Student: The target is a bacterial rhodanese-like domain-containing protein: MGDQKLLEDLISLNKTDFAQLVIAEKEAKKLKNCTFVDFRDKAKFNKHHVKDANHVDYSDMFSKPMMEELNKSNSLVIIHDVPEVAGVIAATLKLMAYPDIYILQ

The starting design is a minibinder of 84 residues: MSFEELMNPIRKLIKNKNYVDAAMLIFGYLYFMKKLSEEEKKILREVANEYIESAKKQAKETKDEDEQYALEQAVEQIEKILSQ

Backbone model:
């Protein structure tokens, strides 16, 4: 993901909007037809991840499998260990008109 | 740092054919377009159009069907937002 300063600027523009998207794991597990999507490195995912989470490399964001996943779920809960990256992913998905996007706390 | 200078890393990504990273950053700023000044909006639209032109050319030239699909999807979504 691009320049760190650019990511930080983007997050500063959207702090309040993205704070509204943040959800705790306990609350996320209560969502009906929810899919956890983990964009962290595969190695981190393999070491430990939310049960039943799908790993996605963000180089595949516009891939056919990812576009298919967007069509299956009512809600997506985005997992990333860098908040700025999670925010950019969430913004992308919301602009593609996916209605229920959350960021895991 | 001016907004024009802030956009230069995105232009570099486009030039280096890092189309997924460039698209995601463009989407990030398009999402917050209402928070941008009119001058900043103009610059962002210029960068988005640079992406579209470059990505369309690559989609026509690539022999990789998965790359072609991804480029066409990103372009379609950016064009949709710009037309609003």
């Amino acid at each position: 993901m691009g320049d760190q300063k650019l990511l930080e600027d983007l997050i500063s523009l959207n702090k309040t909007d993205f704070a509204q998207l943040v959800i705790a794991e306990k609350e996320a597990k209560k969502l009906k037809n929810c899919t956890f999507v983990d964009f962290r490195d595969k190695a981190k995912f393999n070491k430990h991840h939310v049960k039943d989470a799908n790993h996605v490399d963000y180089s595949d964001m516009f891939s056919k499998p990812m576009m298919e996943e967007l069509n299956k779920s009512n809600s997506l809960v985005i997992i990333h260990d860098v908040p700025e990256v999670a925010g950019v992913i969430a913004a992308t998905l919301k602009l593609m008109a996916y209605p229920d996007i959350y960021i895991l706390q | 740092m001016s907004f024009e200078e802030l956009m230069n890393p995105i232009r570099k990504l486009i030039k280096n054919k890092n189309y997924v990273d460039a698209a995601m950053l463009i989407f990030g700023y398009l999402y917050f377009m209402k928070k941008l000044s009119e001058e900043e909006k103009k610059i962002l639209r210029e960068v988005a159009n640079e992406y579209i032109e470059s990505a369309k050319k690559q989609a026509k030239e690539t022999k990789d069907e998965d790359e072609q699909y991804a480029l066409e999807q990103a372009v379609e979504q950016i064009e949709k937002i710009l037309s609003q």

How does it sit on the target?

Tutor: Binder helix 2 runs through the middle of the interface. Its M24 lies among target residues including Y58, M61, F62 and V88, its F27 meets target F62, T92 and L95, and its Y31 rests against target A91, K94 and L95. Binder helix 4 also covers target F62, while helix 1 lies near the target's N terminus. These structures and all the outcomes are computed, not measured in an assay.

Student: Call the best design so far the reference, beginning with this one. What does Y29Q do in trial 1?

Tutor: Predicted binding is essentially unchanged, so the reference stays. Binder Y29 lies against target L6, L10 and L13 and hydrogen bonds to D9 and the backbone of L6. Glutamine only grazes target L10, L13 and T16. Nearby contacts shift, with binder I10 reaching target L10 and binder L25 reaching target L7, which may offset the loss.

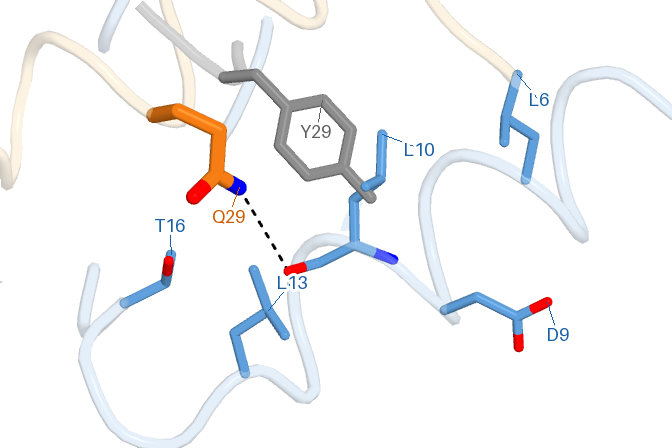
Y29Q beside target L6, D9, L10, L13 and T16, with the old side chain gray, the new one orange and target residues blue. These views use one predicted model apiece and draw its polar contacts as dashes; some don't hold up in repeat predictions, and the text doesn't count them.

Student: Trial 2 is F27Y. What does the added hydroxyl do?

Tutor: It reduces predicted binding. Binder F27 sits against target F62, T92 and L95, but the tyrosine variant cannot be placed reliably, so its contacts are unknown. This largely nonpolar patch may lack the room or the hydrogen bond partner that a hydroxyl needs.

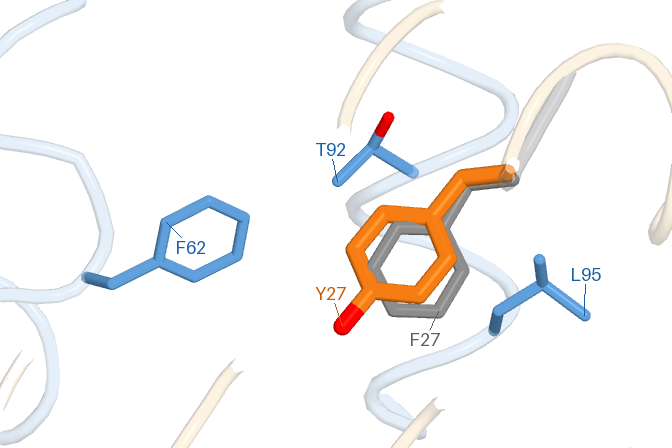
F27Y with target F62, T92 and L95.

Student: And F27S with A70D, in trial 3?

Tutor: Predicted binding is reduced, and no dependable arrangement emerges. Both original binder residues touch target F62. Serine removes a ring from beside it and aspartate brings a charge close, so either edit could be responsible.

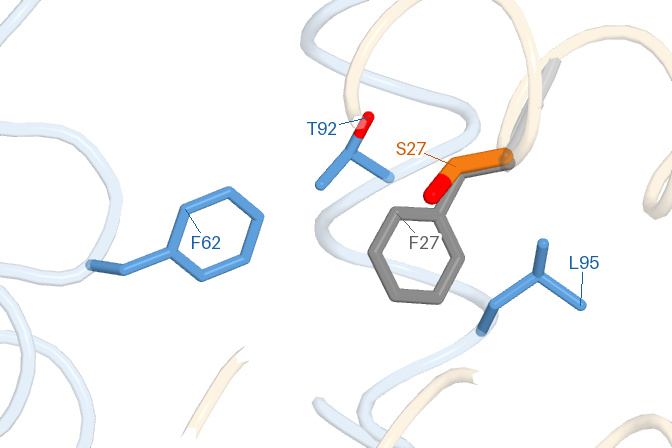
F27S laid onto the reference pose, with target F62, T92 and L95.

Student: What happens with Y31E in trial 4?

Tutor: The edit reduces predicted binding. Binder Y31 offers a broad ring to target A91, K94 and L95. Glutamate could in principle pair with that lysine, but the variant's position is too uncertain to show such a pair. A charge is probably a poor substitute for the ring's surface.

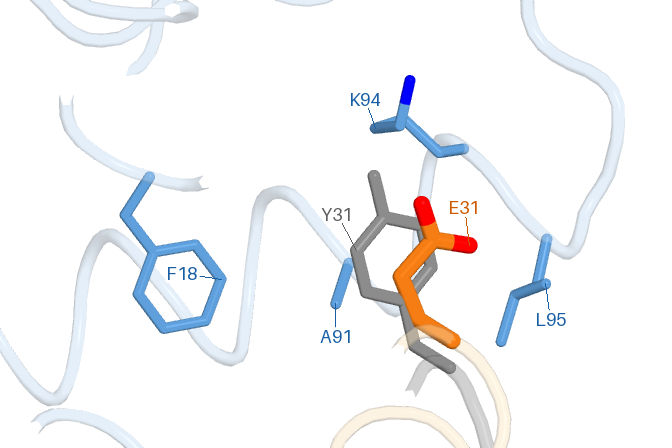
Y31E with target F18, A91, K94 and L95.

Student: Trial 5 puts a nonpolar residue there, Y31I. How does it fare?

Tutor: Predicted binding is reduced here too, with no trustworthy contacts to inspect. Being hydrophobic seems insufficient. Isoleucine is shorter and branches near the backbone, so it may fail to span target A91, K94 and L95 as a flat ring does.

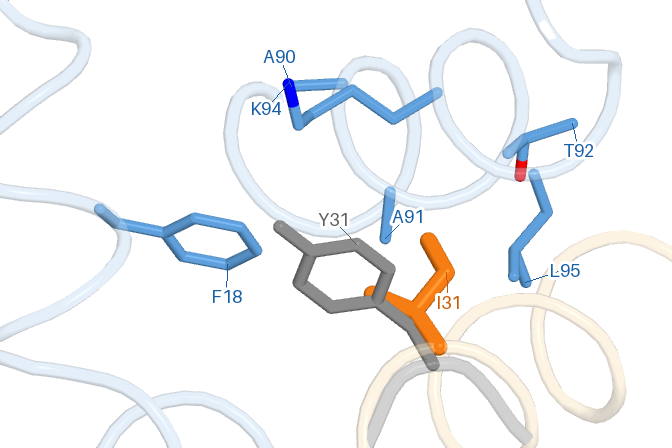
Y31I laid onto the reference pose, with target residues including F18, A91, K94 and L95.

Student: What about M24A, F27H and L36I together in trial 6?

Tutor: They reduce predicted binding and leave the binder's placement unresolved. Alanine cannot fill the space that binder M24 occupies among target M61, F62, V88 and I89, and histidine makes position 27 more polar. Binder L36 only brushes target L13, so the other two edits are likelier causes, though none is isolated.

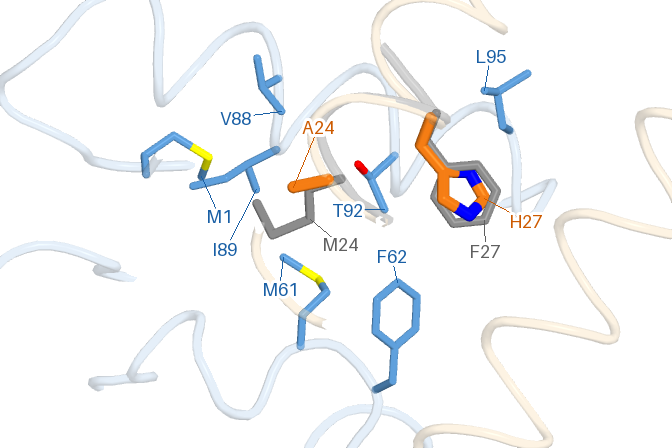
M24A and F27H laid onto the reference pose, with target residues including M61, F62, V88, T92 and L95.

Student: Trial 7 is S54A. What follows?

Tutor: Predicted binding is improved, and this becomes the reference. Binder position 54 is in helix 3, and neither serine nor alanine keeps in contact with the target, so contacts do not explain the gain. Alanine favors helices and might steady the binder's fold.

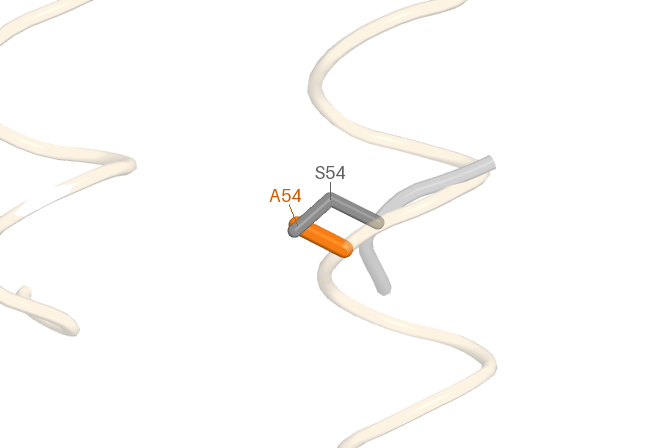
S54A, with no target residue close enough to be drawn.

Student: What do D21E and Q73N do on top of that, in trial 8?

Tutor: They improve predicted binding, and both join S54A in the reference. In helix 4, binder Q73 hardly reaches target F62 and M67, whereas the shorter N73 sits against F62 and hydrogen bonds to its backbone. In helix 2, binder D21 touches target Y58, while E21 only skims target M1. The salt bridge from binder K35 to target D17 is lost. The new hydrogen bond is a plausible source of the gain, but the edits are not separated.

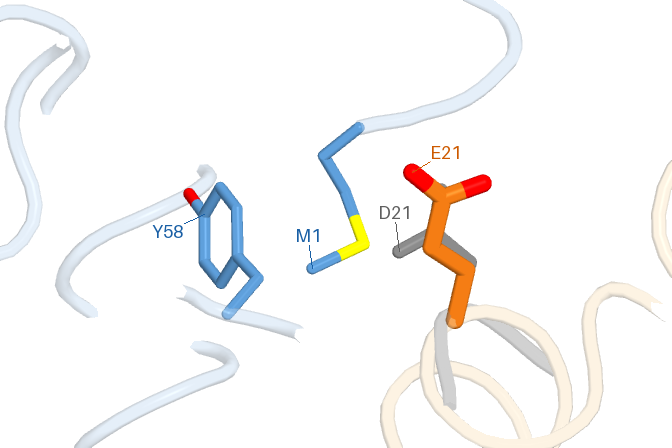
D21E with target M1 and Y58.

Student: Trial 9 pairs N8K with Y31I. What is the result?

Tutor: Predicted binding is greatly reduced, and the complex has no reliable geometry. Binder N8, in helix 1, has no lasting target contact, while Y31 covers target A91, K94 and L95. Trial 5 makes Y31I the likelier cause, although N8K may contribute.

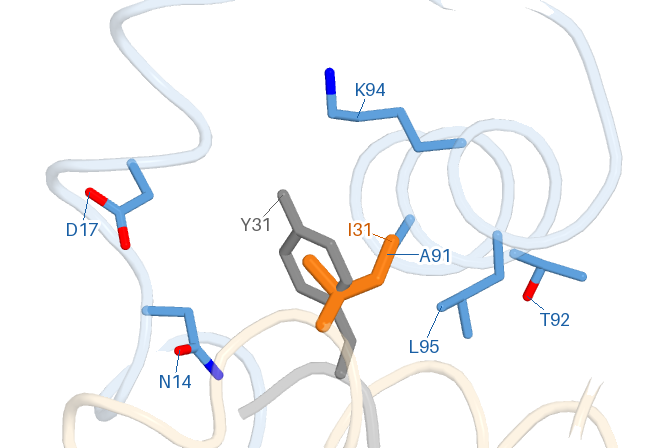
Y31I with target residues including D17, A91, K94 and L95.

Student: And A70S with I81T in trial 10?

Tutor: Predicted binding is about unchanged, and neither edit is kept. Binder S70 touches target F62 just as alanine does, suggesting that a small polar residue fits. Further along helix 4, T81 retains little of isoleucine's contact with target L95. Binder E21 meanwhile gains contact with target M1 and a hydrogen bond to the backbone of G2, possibly compensating.

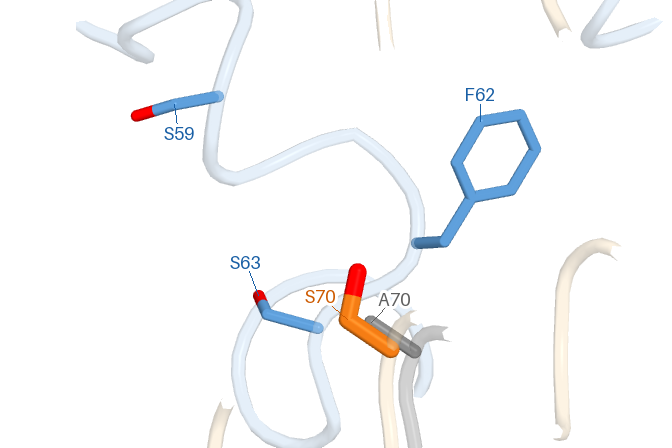
A70S with target S59, F62 and S63.

Student: Trial 11 combines F27N, Y31K and Y69F. How does it compare?

Tutor: Predicted binding is sharply reduced, with no credible placement. Both helix 2 rings that meet target L95 give way to polar side chains, and binder K31 might also repel target K94. Binder Y69, which lies against target S63 and K64, loses only a hydroxyl. That looks milder, but its share is unknown.

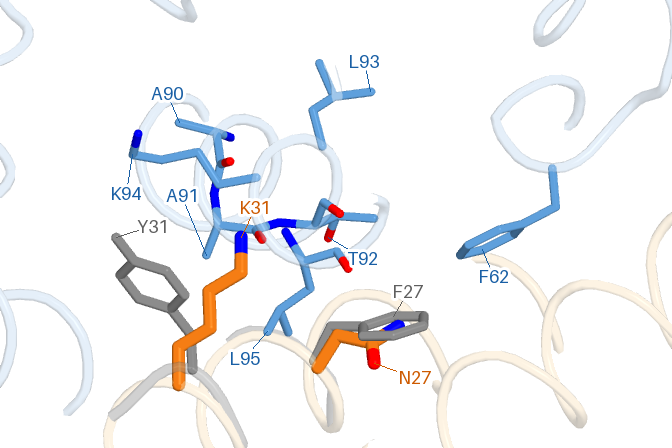
Y31K and F27N laid onto the reference pose, with target residues including F62, A91, T92, K94 and L95.

Student: What about Y31F and A74T in trial 12?

Tutor: The pair reduces predicted binding. Binder F31 still meets target A91, K94 and L95, and T74 still meets target F62. However, binder N73 loses both its contact and its hydrogen bond with F62, even as binder F27 reaches target M96 and binder K35 regains its salt bridge. The bulkier threonine may disturb its neighbor, or the tyrosine hydroxyl may matter.

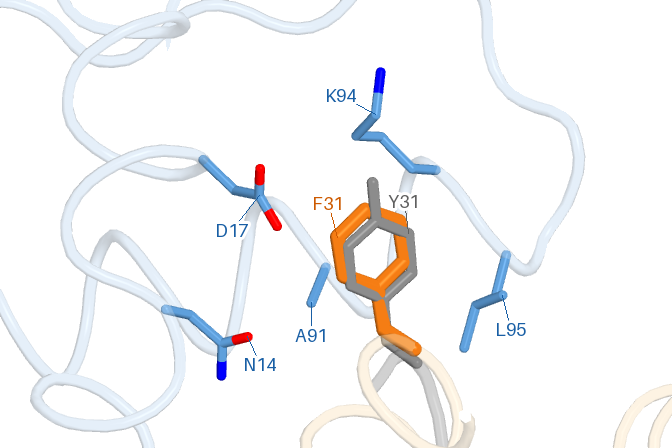
Y31F with target N14, D17, A91, K94 and L95.

Student: Trial 13 brings M1E and M24I. What changes?

Tutor: Predicted binding is roughly unchanged, so the reference stands. Binder E1 forms a salt bridge with target K5, which methionine scarcely touches. Binder I24 keeps target Y58, M61, F62 and V88 but loses M1 and I89, while binder E21 picks up target M1 and G2. Position 24 may tolerate another sizeable nonpolar residue, or a gain and a loss may cancel.

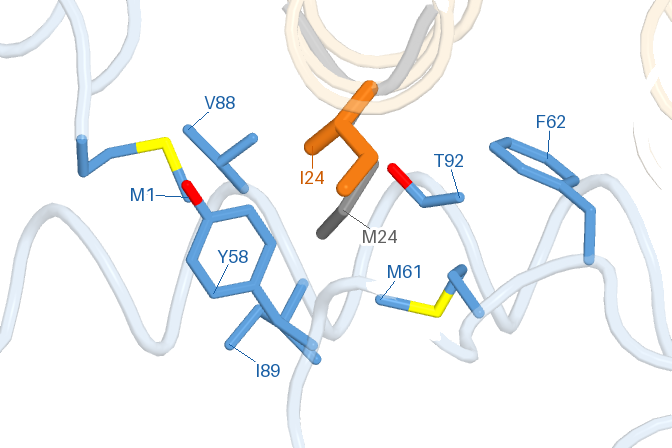
M24I with target residues including Y58, M61, F62, V88 and I89.

Student: And Y29F with N73F in trial 14?

Tutor: Predicted binding is reduced by a large margin, and the new contacts cannot be determined. Phenylalanine cannot make the side chain hydrogen bonds that binder Y29 offers to target L6 and D9, or that binder N73 offers to target F62. Since position 29 tolerates glutamine in trial 1, crowding at 73 is the more tempting explanation, but it remains an inference.

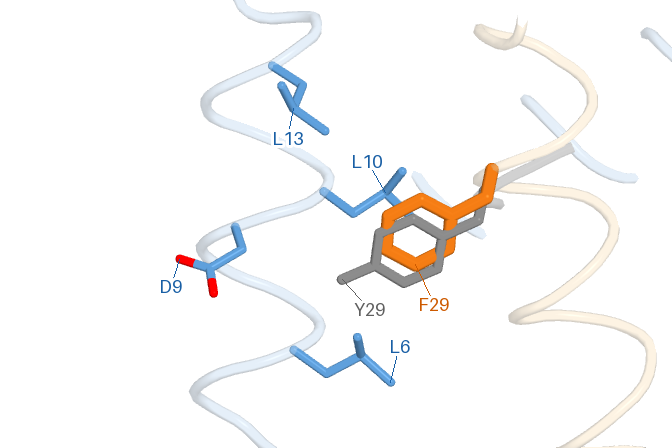
Y29F with target L6, D9, L10 and L13.

Student: Trial 15 has F32R, A70S and Q77N. How does that go?

Tutor: Predicted binding is greatly improved, and all three enter the reference. Binder F32, in helix 2, touches target N14, whereas R32 lies along target L13 and D17 and forms a salt bridge with D17. Arginine suits that spot, with a long stem for the leucine and a positive tip for the aspartate. Binder S70 and N77 preserve the contacts with target F62 and M96, respectively. Contacts also shift in helix 1, where binder P9 and L13 take over from L6 and I10. The salt bridge is an appealing explanation, but no variant tests F32R alone.

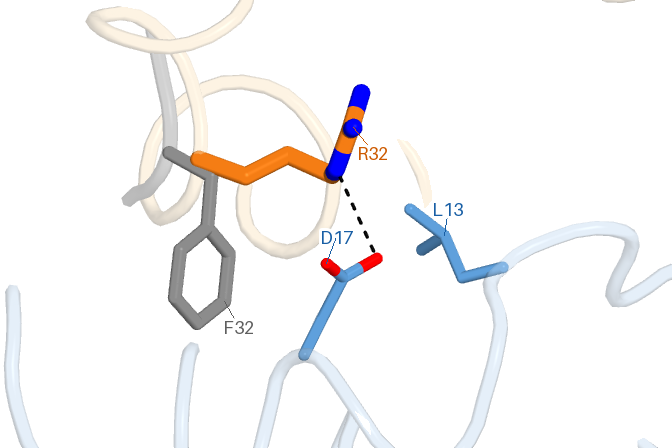
F32R with target L13 and D17, the old binder laid onto the new pose.

Student: What does L30F do in trial 16?

Tutor: It leaves predicted binding about unchanged and is not kept. Leucine and phenylalanine at this helix 2 position both just graze target L95, so the ring apparently finds little more to cover.

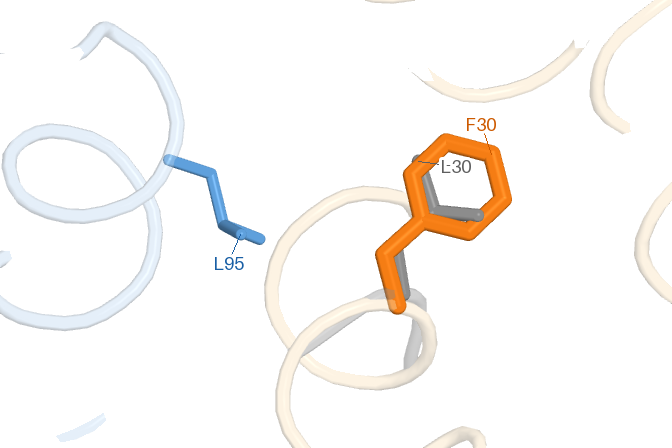
L30F with target L95.

Student: Which design is best overall?

Tutor: The one from trial 15, carrying D21E, F32R, S54A, A70S, Q73N and Q77N: MSFEELMNPIRKLIKNKNYVEAAMLIFGYLYRMKKLSEEEKKILREVANEYIEAAKKQAKETKDEDEQYSLENAVENIEKILSQ

Its predicted binding is greatly improved over the start, and its interface is modelled with confidence. In this complex, binder E21 hydrogen bonds to target Y58, binder Y31 meets target F18 and A91 and hydrogen bonds to Q20, and binder R32 and K35 both pair with target D17.

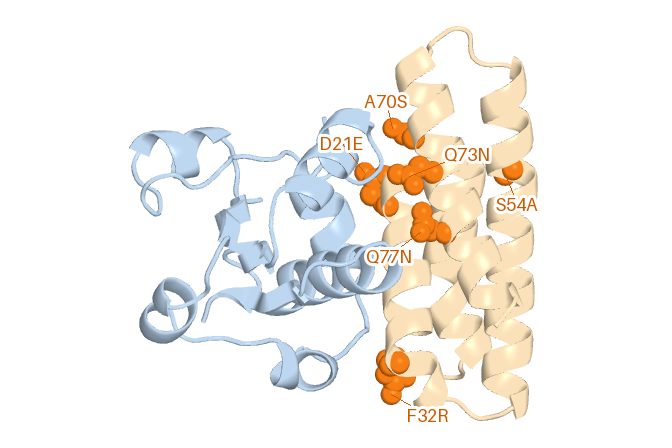
The whole final complex, with the target pale blue, the binder pale orange and side chains that differ from the start as orange spheres.

Student: So what does this target want from a binder?

Tutor: The predictions favor a nonpolar center on binder helix 2, covering target F62 and the helix from V88 to M96. That means a sizeable hydrophobic residue at 24, phenylalanine at 27 and tyrosine at 31, with the clearest evidence for the two rings. On the evidence of combined edits, they also favor small binder residues at 70 and 74, asparagine at 73 to reach the backbone of target F62, and arginine at 32 facing target D17. Alanine at 54 is favored away from the interface, while binder positions 1, 29, 30 and 81 appear more forgiving.

They argue against adding polarity at 27 or replacing the ring at 31 and, less certainly, against shrinking 24 to alanine or adding bulk at 73 and 74.